# Mutating an antibody Fv against a Galleria mellonella Kunitz-type inhibitor

Target, Kunitz-type serine protease inhibitor LmKTT-1c-like: MYKLIVLMAFLFLHATACDDDDEDDDEPDICNLRLDVGSGSESITRYGFIGSRGCIPFTYKGNGGNANNFSTRSACHRFCIY

Starting Fv: VH: QVQLQESGPGLVKPSETLSLTCTVSGGSISTRWYWVGWIRQPPGKGLEWIGSIDTSGSTSYNPSLKSRVTISVDTSKNQFSLKMNSMTAADTAVYYCAREPPLVIDESGHVTPHLFAYWGQGTLVTVSS VL: QSALTQPPSVSGAPGQRVAISCTGSSANIGAHNDVHWYQQLPRTAPKLLIYGNSERPSGVPDRFSGSQSGTSASLVITGLQPEDEADYFCQSYDDSLKALVFGTGTKVTVL

Predicted starting complex, target first:
């Protein structure tokens, strides 16, 4: 969630920006969030980033969790690796 | 019960290439995805991670060693291999292979990665003229 | 310099409590990277003792406990027993080094 918002802002400002926003400590790096299986009874395959491992599959329970949770490996790759 | 066994030469000459094999056996054959790491321990000293590989062939390496290390897998034999080029006396160590479980979930619902739950007995590799 | 520093040795009498610190940094323990602990009995391979900062694998006695705060972690052994005499290593991932890192190791001696 948060990285998608940051990505959208980055895309809007990329061509014009000096907004290398290294001082914004309030936005977590989505790719450094711990993978969270959430709660519930579902068994949904999602992808999240782990340092030294890249984007790996995990079983998401359907509710809650965090933004280090992508529906496809490709989405995780684009967000956390490229 | 999952078992790991390192095999290879115990003595390597300086500048030569170390080649070790880890054979994974026992436990549930249905487990198809896991990581194996290589860790070394110089005699009387601490542990150093060399690198890891999963059963699909995806690797990660300690950047301090990456230029001379290759880790590979042969899934038909359940074998994981370590090659380390340009060996020196500083590379004398016990070499372990160890297996990471696929995913471990803590009490808070977070994935806990990078734990080595199963270890081989280790094999001493001495680099000597 | 090691990324995770431990005291070289600690000692205690049977029944006593000992604590082993694992001092890291904002690049490893302080970056939300979990700490795992291993026990290495003399002339044996390491054995997973604590994972995910504080979780005990099946078969590990509850006199072993782990915790994490800030950039450091701690392993506590209560009711110290002779068979606890071993080397203990913490382990984490370091974001700056991009590597799994082990602590410097602590020898526990039972007096």
């Amino acid at each position: 969630m948060y990285k998608l918002i940051v990505l959208m802002a980055f895309l809007f400002l990329h061509a014009t920006a000096c907004d290398d926003d290294d001082e914004d400590d309030d936005e977590p790096d989505i790719c450094n969030l711990r993978l969270d299986v959430g709660s519930g009874s579902e068994s949904i395959t999602r992808y999240g980033f782990i340092g030294s491992r890249g984007c790996i599959p995990f079983t998401y329970k359907g509710n809650g969790g965090n933004a280090n949770n992508f529906s496809t490996r490709s989405a995780c790759h684009r967000f956390c690796i490229y | 019960q999952v078992q790991l066994q390192e095999s290879g030469p115990g003595l390597v000459k300086p500048s030569e290439t170390l080649s070790l094999t880890c054979t994974v056996s026992g436990g549930s054959i249905s487990t198809r995805w896991y990581w194996v790491g290589w860790i070394r321990q110089p005699p009387g000293k601490g542990l150093e991670w060399i690198g890891s590989i999963d059963t699909s062939g995806s690797t990660s390496y300690n950047p301090s060693l990456k230029s001379r290390v290759t880790i590979s897998v042969d899934t038909s034999k359940n074998q994981f291999s370590l090659k380390m080029n340009s060996m020196t006396a500083a590379d004398t160590a016990v070499y372990y292979c160890a297996r990471e479980p696929p995913l471990v979930i803590d009490e808070s619902g977070h994935v806990t990665p990078h734990l080595f739950a199963y270890w081989g007995q280790g094999t001493l590799v001495t680099v000597s003229s | 310099q090691s990324a995770l520093t431990q005291p070289p040795s600690v000692s205690g009498a049977p029944g006593q409590r000992v604590a082993i610190s694992c001092t890291g940094s904002s690049a490893n323990i302080g970056a939300h990277n979990d700490v795992h602990w291993y026990q290495q009995l003399p002339r044996t391979a390491p054995k997973l003792l604590i994972y995910g900062n504080s979780e005990r694998p099946s078969g590990v006695p509850d006199r072993f406990s782990g915790s994490q705060s800030g950039t450091s972690a701690s392993l506590v052994i209560t009711g110290l027993q002779p068979e606890d005499e071993a080397d203990y290593f913490c382990q984490s991932y370091d974001d700056s080094l991009k590597a799994l890192v082990f602590g410097t190791g602590t020898k526990v001696t039972v007096l």

The site comprised target loop residues R34, L35, D36, V37 and S52, and strand residues I50, R53, I56, P57, F58 and T59. Heavy CDR-H3 supplied most contacts, with help from CDR-H1, CDR-H2, CDR-L1 and CDR-L3. Numbering is sequential along each chain.

All structures and outcomes here were predicted, not measured, and real binding may differ. Each trial was compared with the parent sequence, the best design up to that point.

## Trial 1: heavy P102→L

With heavy P102→L, the binder was predicted to bind more weakly than the parent sequence. This CDR-H3 proline had no stable target contact, yet the variant could not be placed reliably. Its ring may have helped hold the loop in shape.

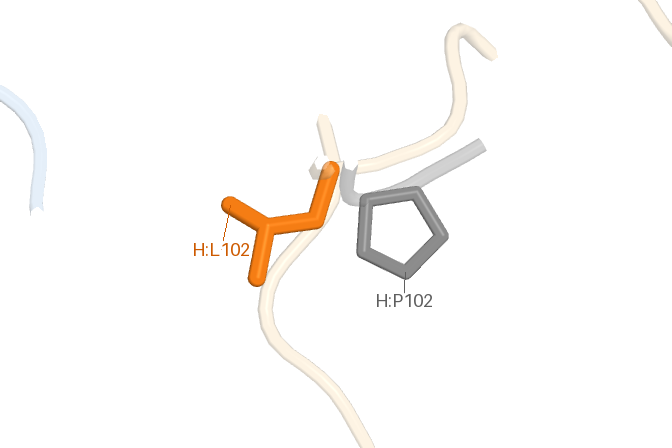
Heavy P102→L, with the old side chain gray and the new orange; target residues, blue in these close-ups, are too distant to appear. These views use one predicted model apiece and draw its polar contacts as dashes; some don't hold up in repeat predictions, and the text doesn't count them.

## Trial 2: heavy E107→S

Heavy E107→S raised predicted affinity and was carried forward. Neither side chain at this CDR-H3 position touched the target consistently, so the contacts did not explain the gain.

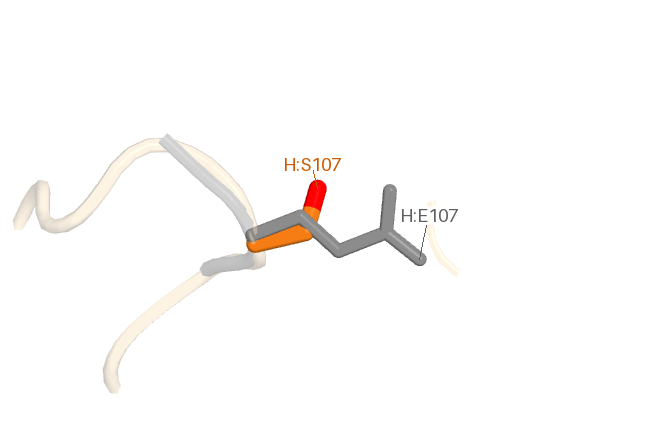
Heavy E107→S, with no target residue near enough to draw.

## Trial 3: heavy W35→D/G109→F/H110→Q

Heavy W35→D/G109→F/H110→Q severely impaired predicted binding. Heavy W35, in CDR-H1, had lain against target R53. In CDR-H3, G109 had hydrogen-bonded backbone to backbone with target V37, and H110 to target R34 and D36. The variant's position was uncertain, and no single mutation could be blamed.

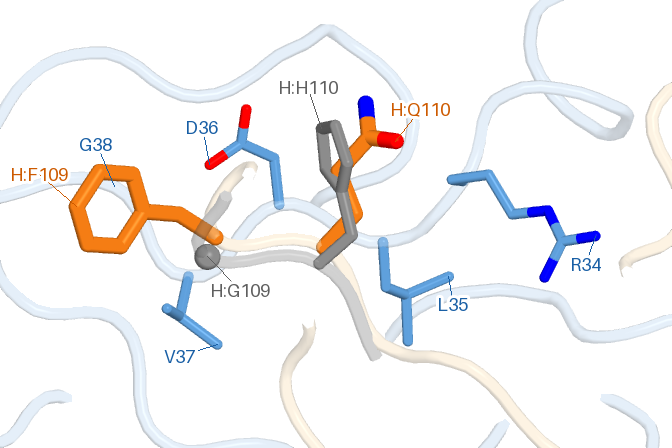
Heavy H110→Q/G109→F beside target R34, D36 and V37.

## Trial 4: heavy E100→Y, light Y93→T/D95→S

The variant carrying heavy E100→Y and light Y93→T/D95→S was predicted to bind far more weakly. Heavy E100, in CDR-H3, had formed a salt bridge with target R53. In CDR-L3, Y93 had covered target G51 and S52, while D95 only grazed target N32. No dependable complex emerged, and the mutations' effects could not be separated.

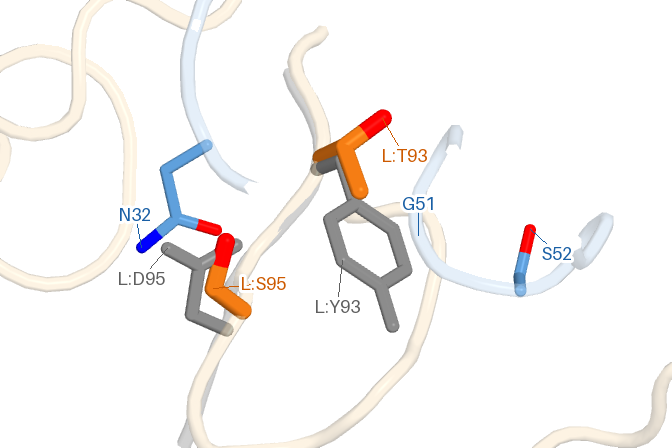
Light Y93→T/D95→S overlaid on the parent's pose, near target N32, G51 and S52.

## Trial 5: heavy E100→M

After heavy E100→M, computed affinity fell sharply, and the binding mode became uncertain. Uncharged methionine could not replace the salt bridge to target R53, suggesting that this charge pair anchored the complex.

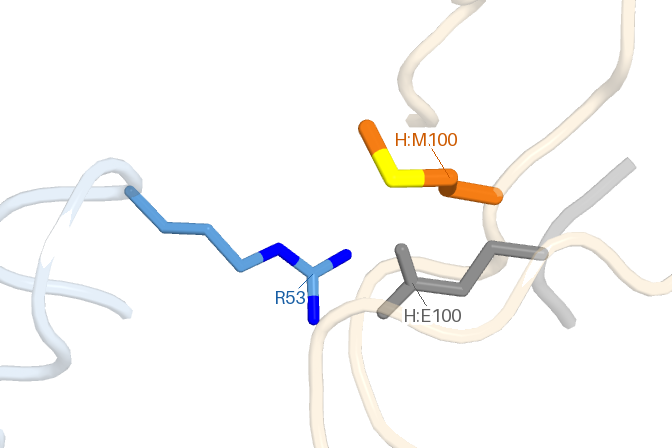
Heavy E100→M beside target R53.

## Trial 6: light Y93→E

Light Y93→E greatly impaired modelled binding. The tyrosine had rested against target G51 and S52 and hydrogen-bonded to the S52 backbone. Glutamate hydrogen-bonded to S52 but lost the packing, the binder shifted, and heavy H114 lost its bond to the target G51 backbone. The broad ring probably helped seat the Fv.

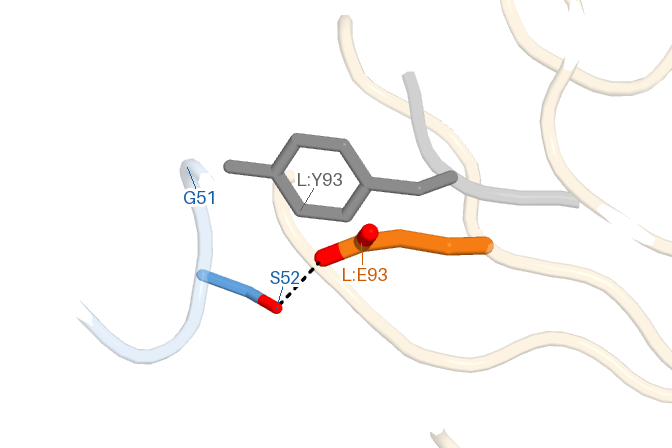
Light Y93→E beside target G51 and S52.

## Trial 7: heavy I105→Y

With heavy I105→Y in CDR-H3, predicted binding was far weaker. Tyrosine kept isoleucine's contact with target V37 and added a hydrogen bond to the target T59 backbone. These contacts did not account for the loss, though the ring may have been too bulky.

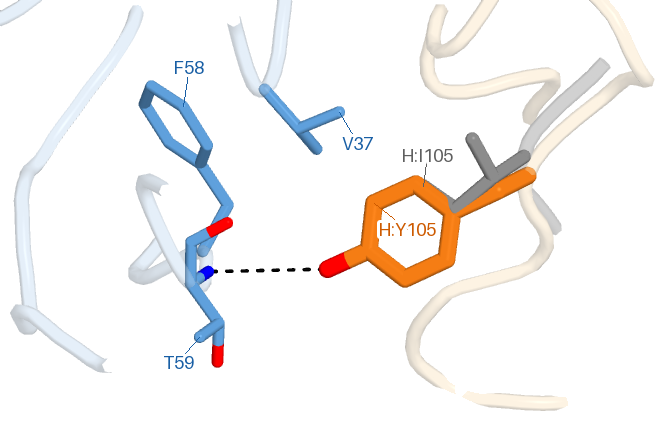
Heavy I105→Y among target V37, F58 and T59.

## Trial 8: light N53→Q

Light N53→Q left predicted affinity about the same, and the parent sequence was retained. Both amides at this CDR-L2 position merely brushed target R34, so the extra length probably mattered little.

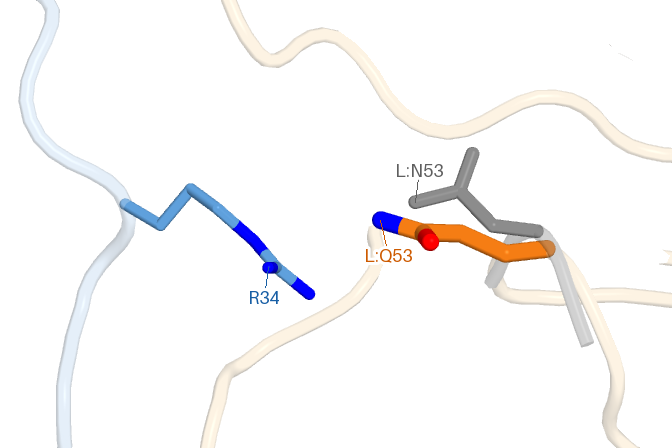
Light N53→Q near target R34.

## Trial 9: heavy G109→R, light D34→E/Y93→S

Heavy G109→R with light D34→E/Y93→S greatly impaired computed binding. Heavy R109 kept the backbone bond to target V37 and reached target G38. Light E34, in CDR-L1, preserved the salt bridge to target R34, but light S93 scarcely reached target S52. Hydrogen bonds from heavy H110 to target D36 and heavy H114 to target G51 disappeared. Losing the tyrosine may have contributed, as in trial 6, but was not isolated here.

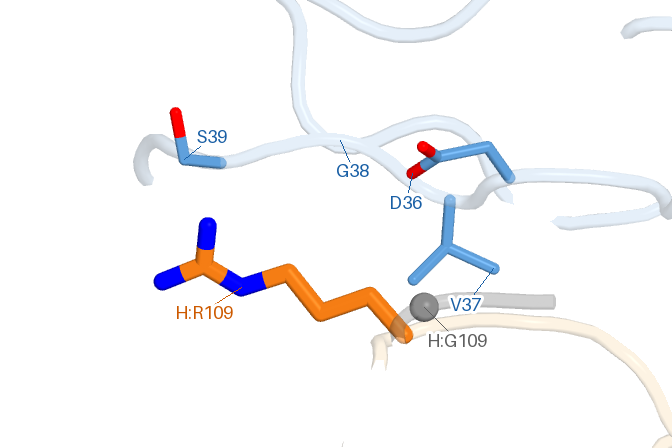
Heavy G109→R near target V37 and G38, with the parent overlaid on the new pose.

## Trial 10: heavy V111→S

With heavy V111→S in CDR-H3, predicted binding was much weaker. Like valine, serine touched target L35 and paired with its backbone, and it added a further hydrogen bond there. That apparently could not replace valine's nonpolar bulk against the leucine.

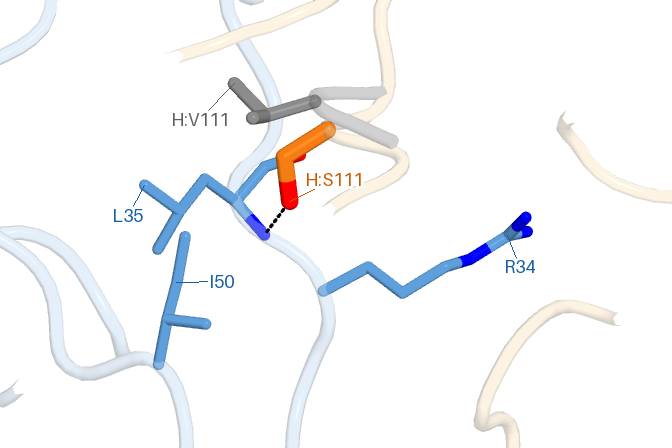
Heavy V111→S near target R34, L35 and I50.

## Trial 11: heavy E100→D

Heavy E100→D lowered predicted affinity, although the salt bridge to target R53 survived. The loss was milder than with methionine, suggesting that charge mattered most and that glutamate's longer reach gave better geometry.

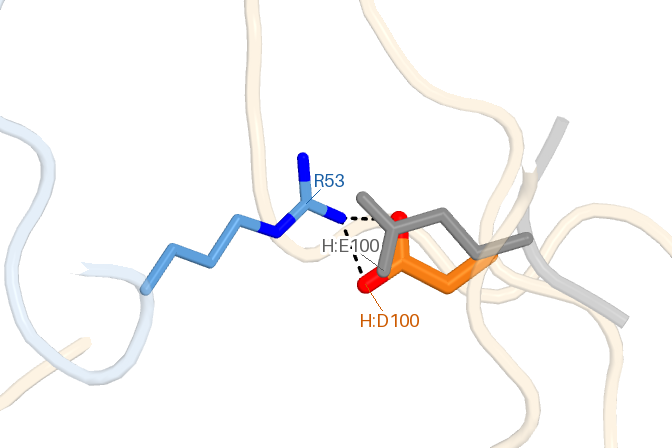
Heavy E100→D beside target R53.

## Trial 12: heavy V111→F

Heavy V111→F severely impaired modelled binding, and no reliable placement was found. The ring may have crowded the space where valine met target L35. Together with the serine result, this pointed to a need for a compact hydrophobic side chain.

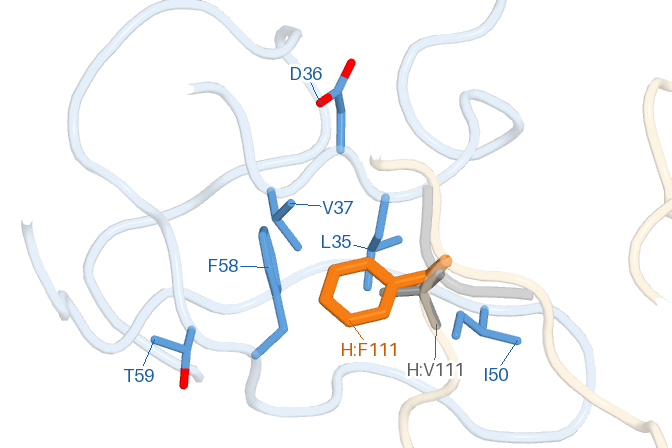
Heavy V111→F overlaid on the parent's pose, near target L35, I50 and F58.

## Trial 13: heavy D106→Y

With heavy D106→Y in CDR-H3, predicted binding was far weaker. The aspartate had formed a salt bridge with target R34, and the variant's orientation was uncertain. Loss of the charge, added bulk or both probably unsettled the complex.

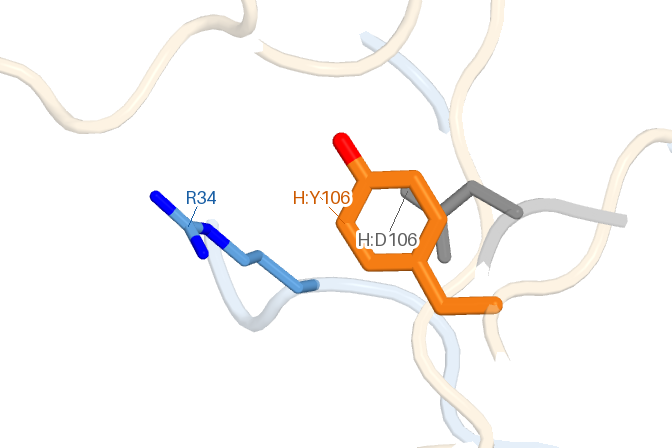
Heavy D106→Y beside target R34.

## Trial 14: heavy H110→Y

Heavy H110→Y raised computed affinity and joined E107→S in the parent sequence. Tyrosine gave up histidine's hydrogen bonds to target R34 and D36 but still lay against both, and light H32 came back into contact with target R34. A larger aromatic face, well suited to arginine, may have outweighed the lost bonds.

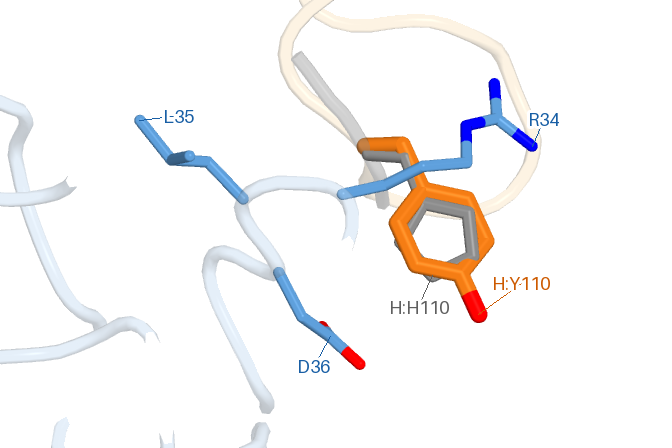
Heavy H110→Y beside target R34, L35 and D36.

## Trial 15: heavy S56→D/I105→T, light H32→G

Heavy S56→D/I105→T with light H32→G impaired predicted binding. Heavy D56, in CDR-H2, grazed target R73, where serine had made no lasting contact. Heavy T105 stayed against target V37, but light G32, in CDR-L1, lost contact with target R34. Elsewhere, heavy V111 reached target F58, heavy S60 left target S52, and heavy H114 lost its bond to target G51. The cause could not be narrowed to one mutation.

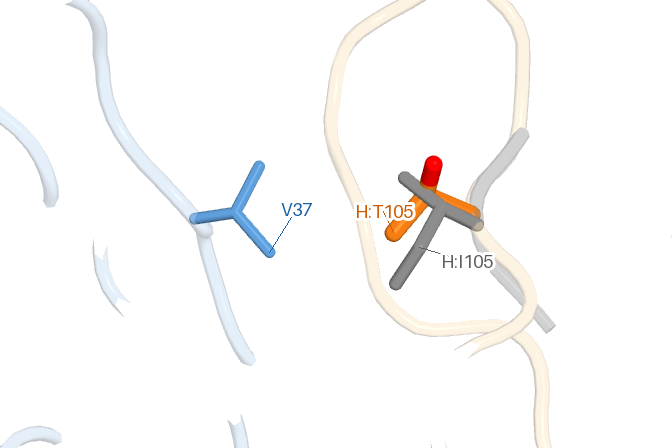
Heavy I105→T beside target V37.

## Trial 16: heavy L103→Q/I105→N/P113→V

With heavy L103→Q/I105→N/P113→V, all in CDR-H3, predicted binding was stronger, and the set was kept. Heavy Q103 retained leucine's contact with target F58 and also reached target T59, hydrogen-bonding to its backbone. Heavy N105 and V113 maintained the contacts with target V37 and I50, respectively, and heavy H114 gained a hydrogen bond to target R53.

The changes at heavy V111, S60 and H114 seen in trial 15 recurred, so they did not explain the difference in outcome. Glutamine's amide plausibly suited the target's strand backbone, but no mutation could be credited alone.

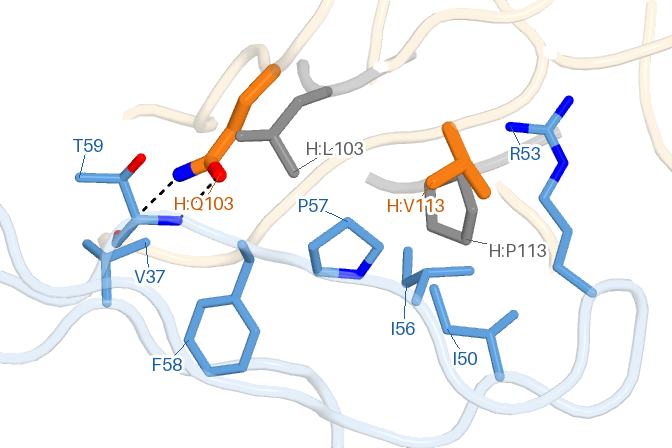
Heavy L103→Q/P113→V near target I50, F58 and T59.

## Final design

The best design carried heavy L103→Q/I105→N/E107→S/H110→Y/P113→V with an unchanged light chain. It was predicted to bind far better than the starting Fv, with a confidently modelled interface.

Final Fv: VH: QVQLQESGPGLVKPSETLSLTCTVSGGSISTRWYWVGWIRQPPGKGLEWIGSIDTSGSTSYNPSLKSRVTISVDTSKNQFSLKMNSMTAADTAVYYCAREPPQVNDSSGYVTVHLFAYWGQGTLVTVSS VL: QSALTQPPSVSGAPGQRVAISCTGSSANIGAHNDVHWYQQLPRTAPKLLIYGNSERPSGVPDRFSGSQSGTSASLVITGLQPEDEADYFCQSYDDSLKALVFGTGTKVTVL

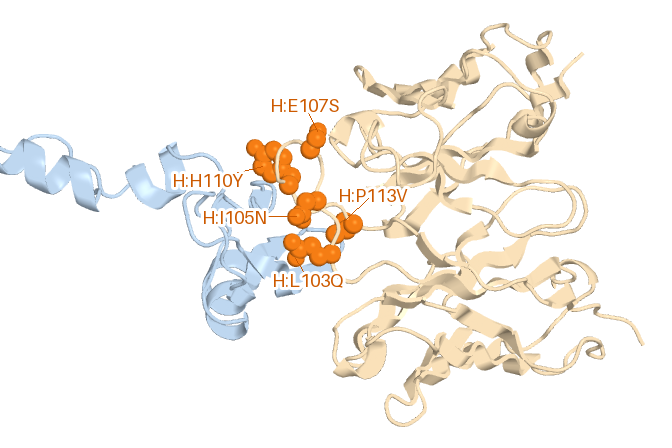
The final complex, with the target pale blue, the binder pale orange and the mutated side chains as orange spheres.

## What the predictions favor

The predictions favored acidic partners for target R53 and R34. R53 paired with heavy E100, preferably glutamate, and was flanked by heavy W35 and H114. R34 paired with heavy D106 and light D34, with tyrosine preferred over histidine alongside it at heavy 110.

Backbone bonds from heavy G109 and V111 held the target L35–V37 stretch, with compact, nonpolar valine favored at heavy 111. Light Y93 provided an aromatic ring against target S52, and heavy W33 covered target I56 and P57. Heavy Q103, N105 and V113 were favored as a set against target F58, T59, V37 and I50. Serine was preferred over glutamate at heavy 107, for unclear reasons.

The predictions argued against removing the acids at heavy 100 and 106, replacing light Y93 or heavy P102, placing large rings at heavy 105 or 111, or putting serine at heavy 111. An added hydrogen bond did not by itself signal a better design.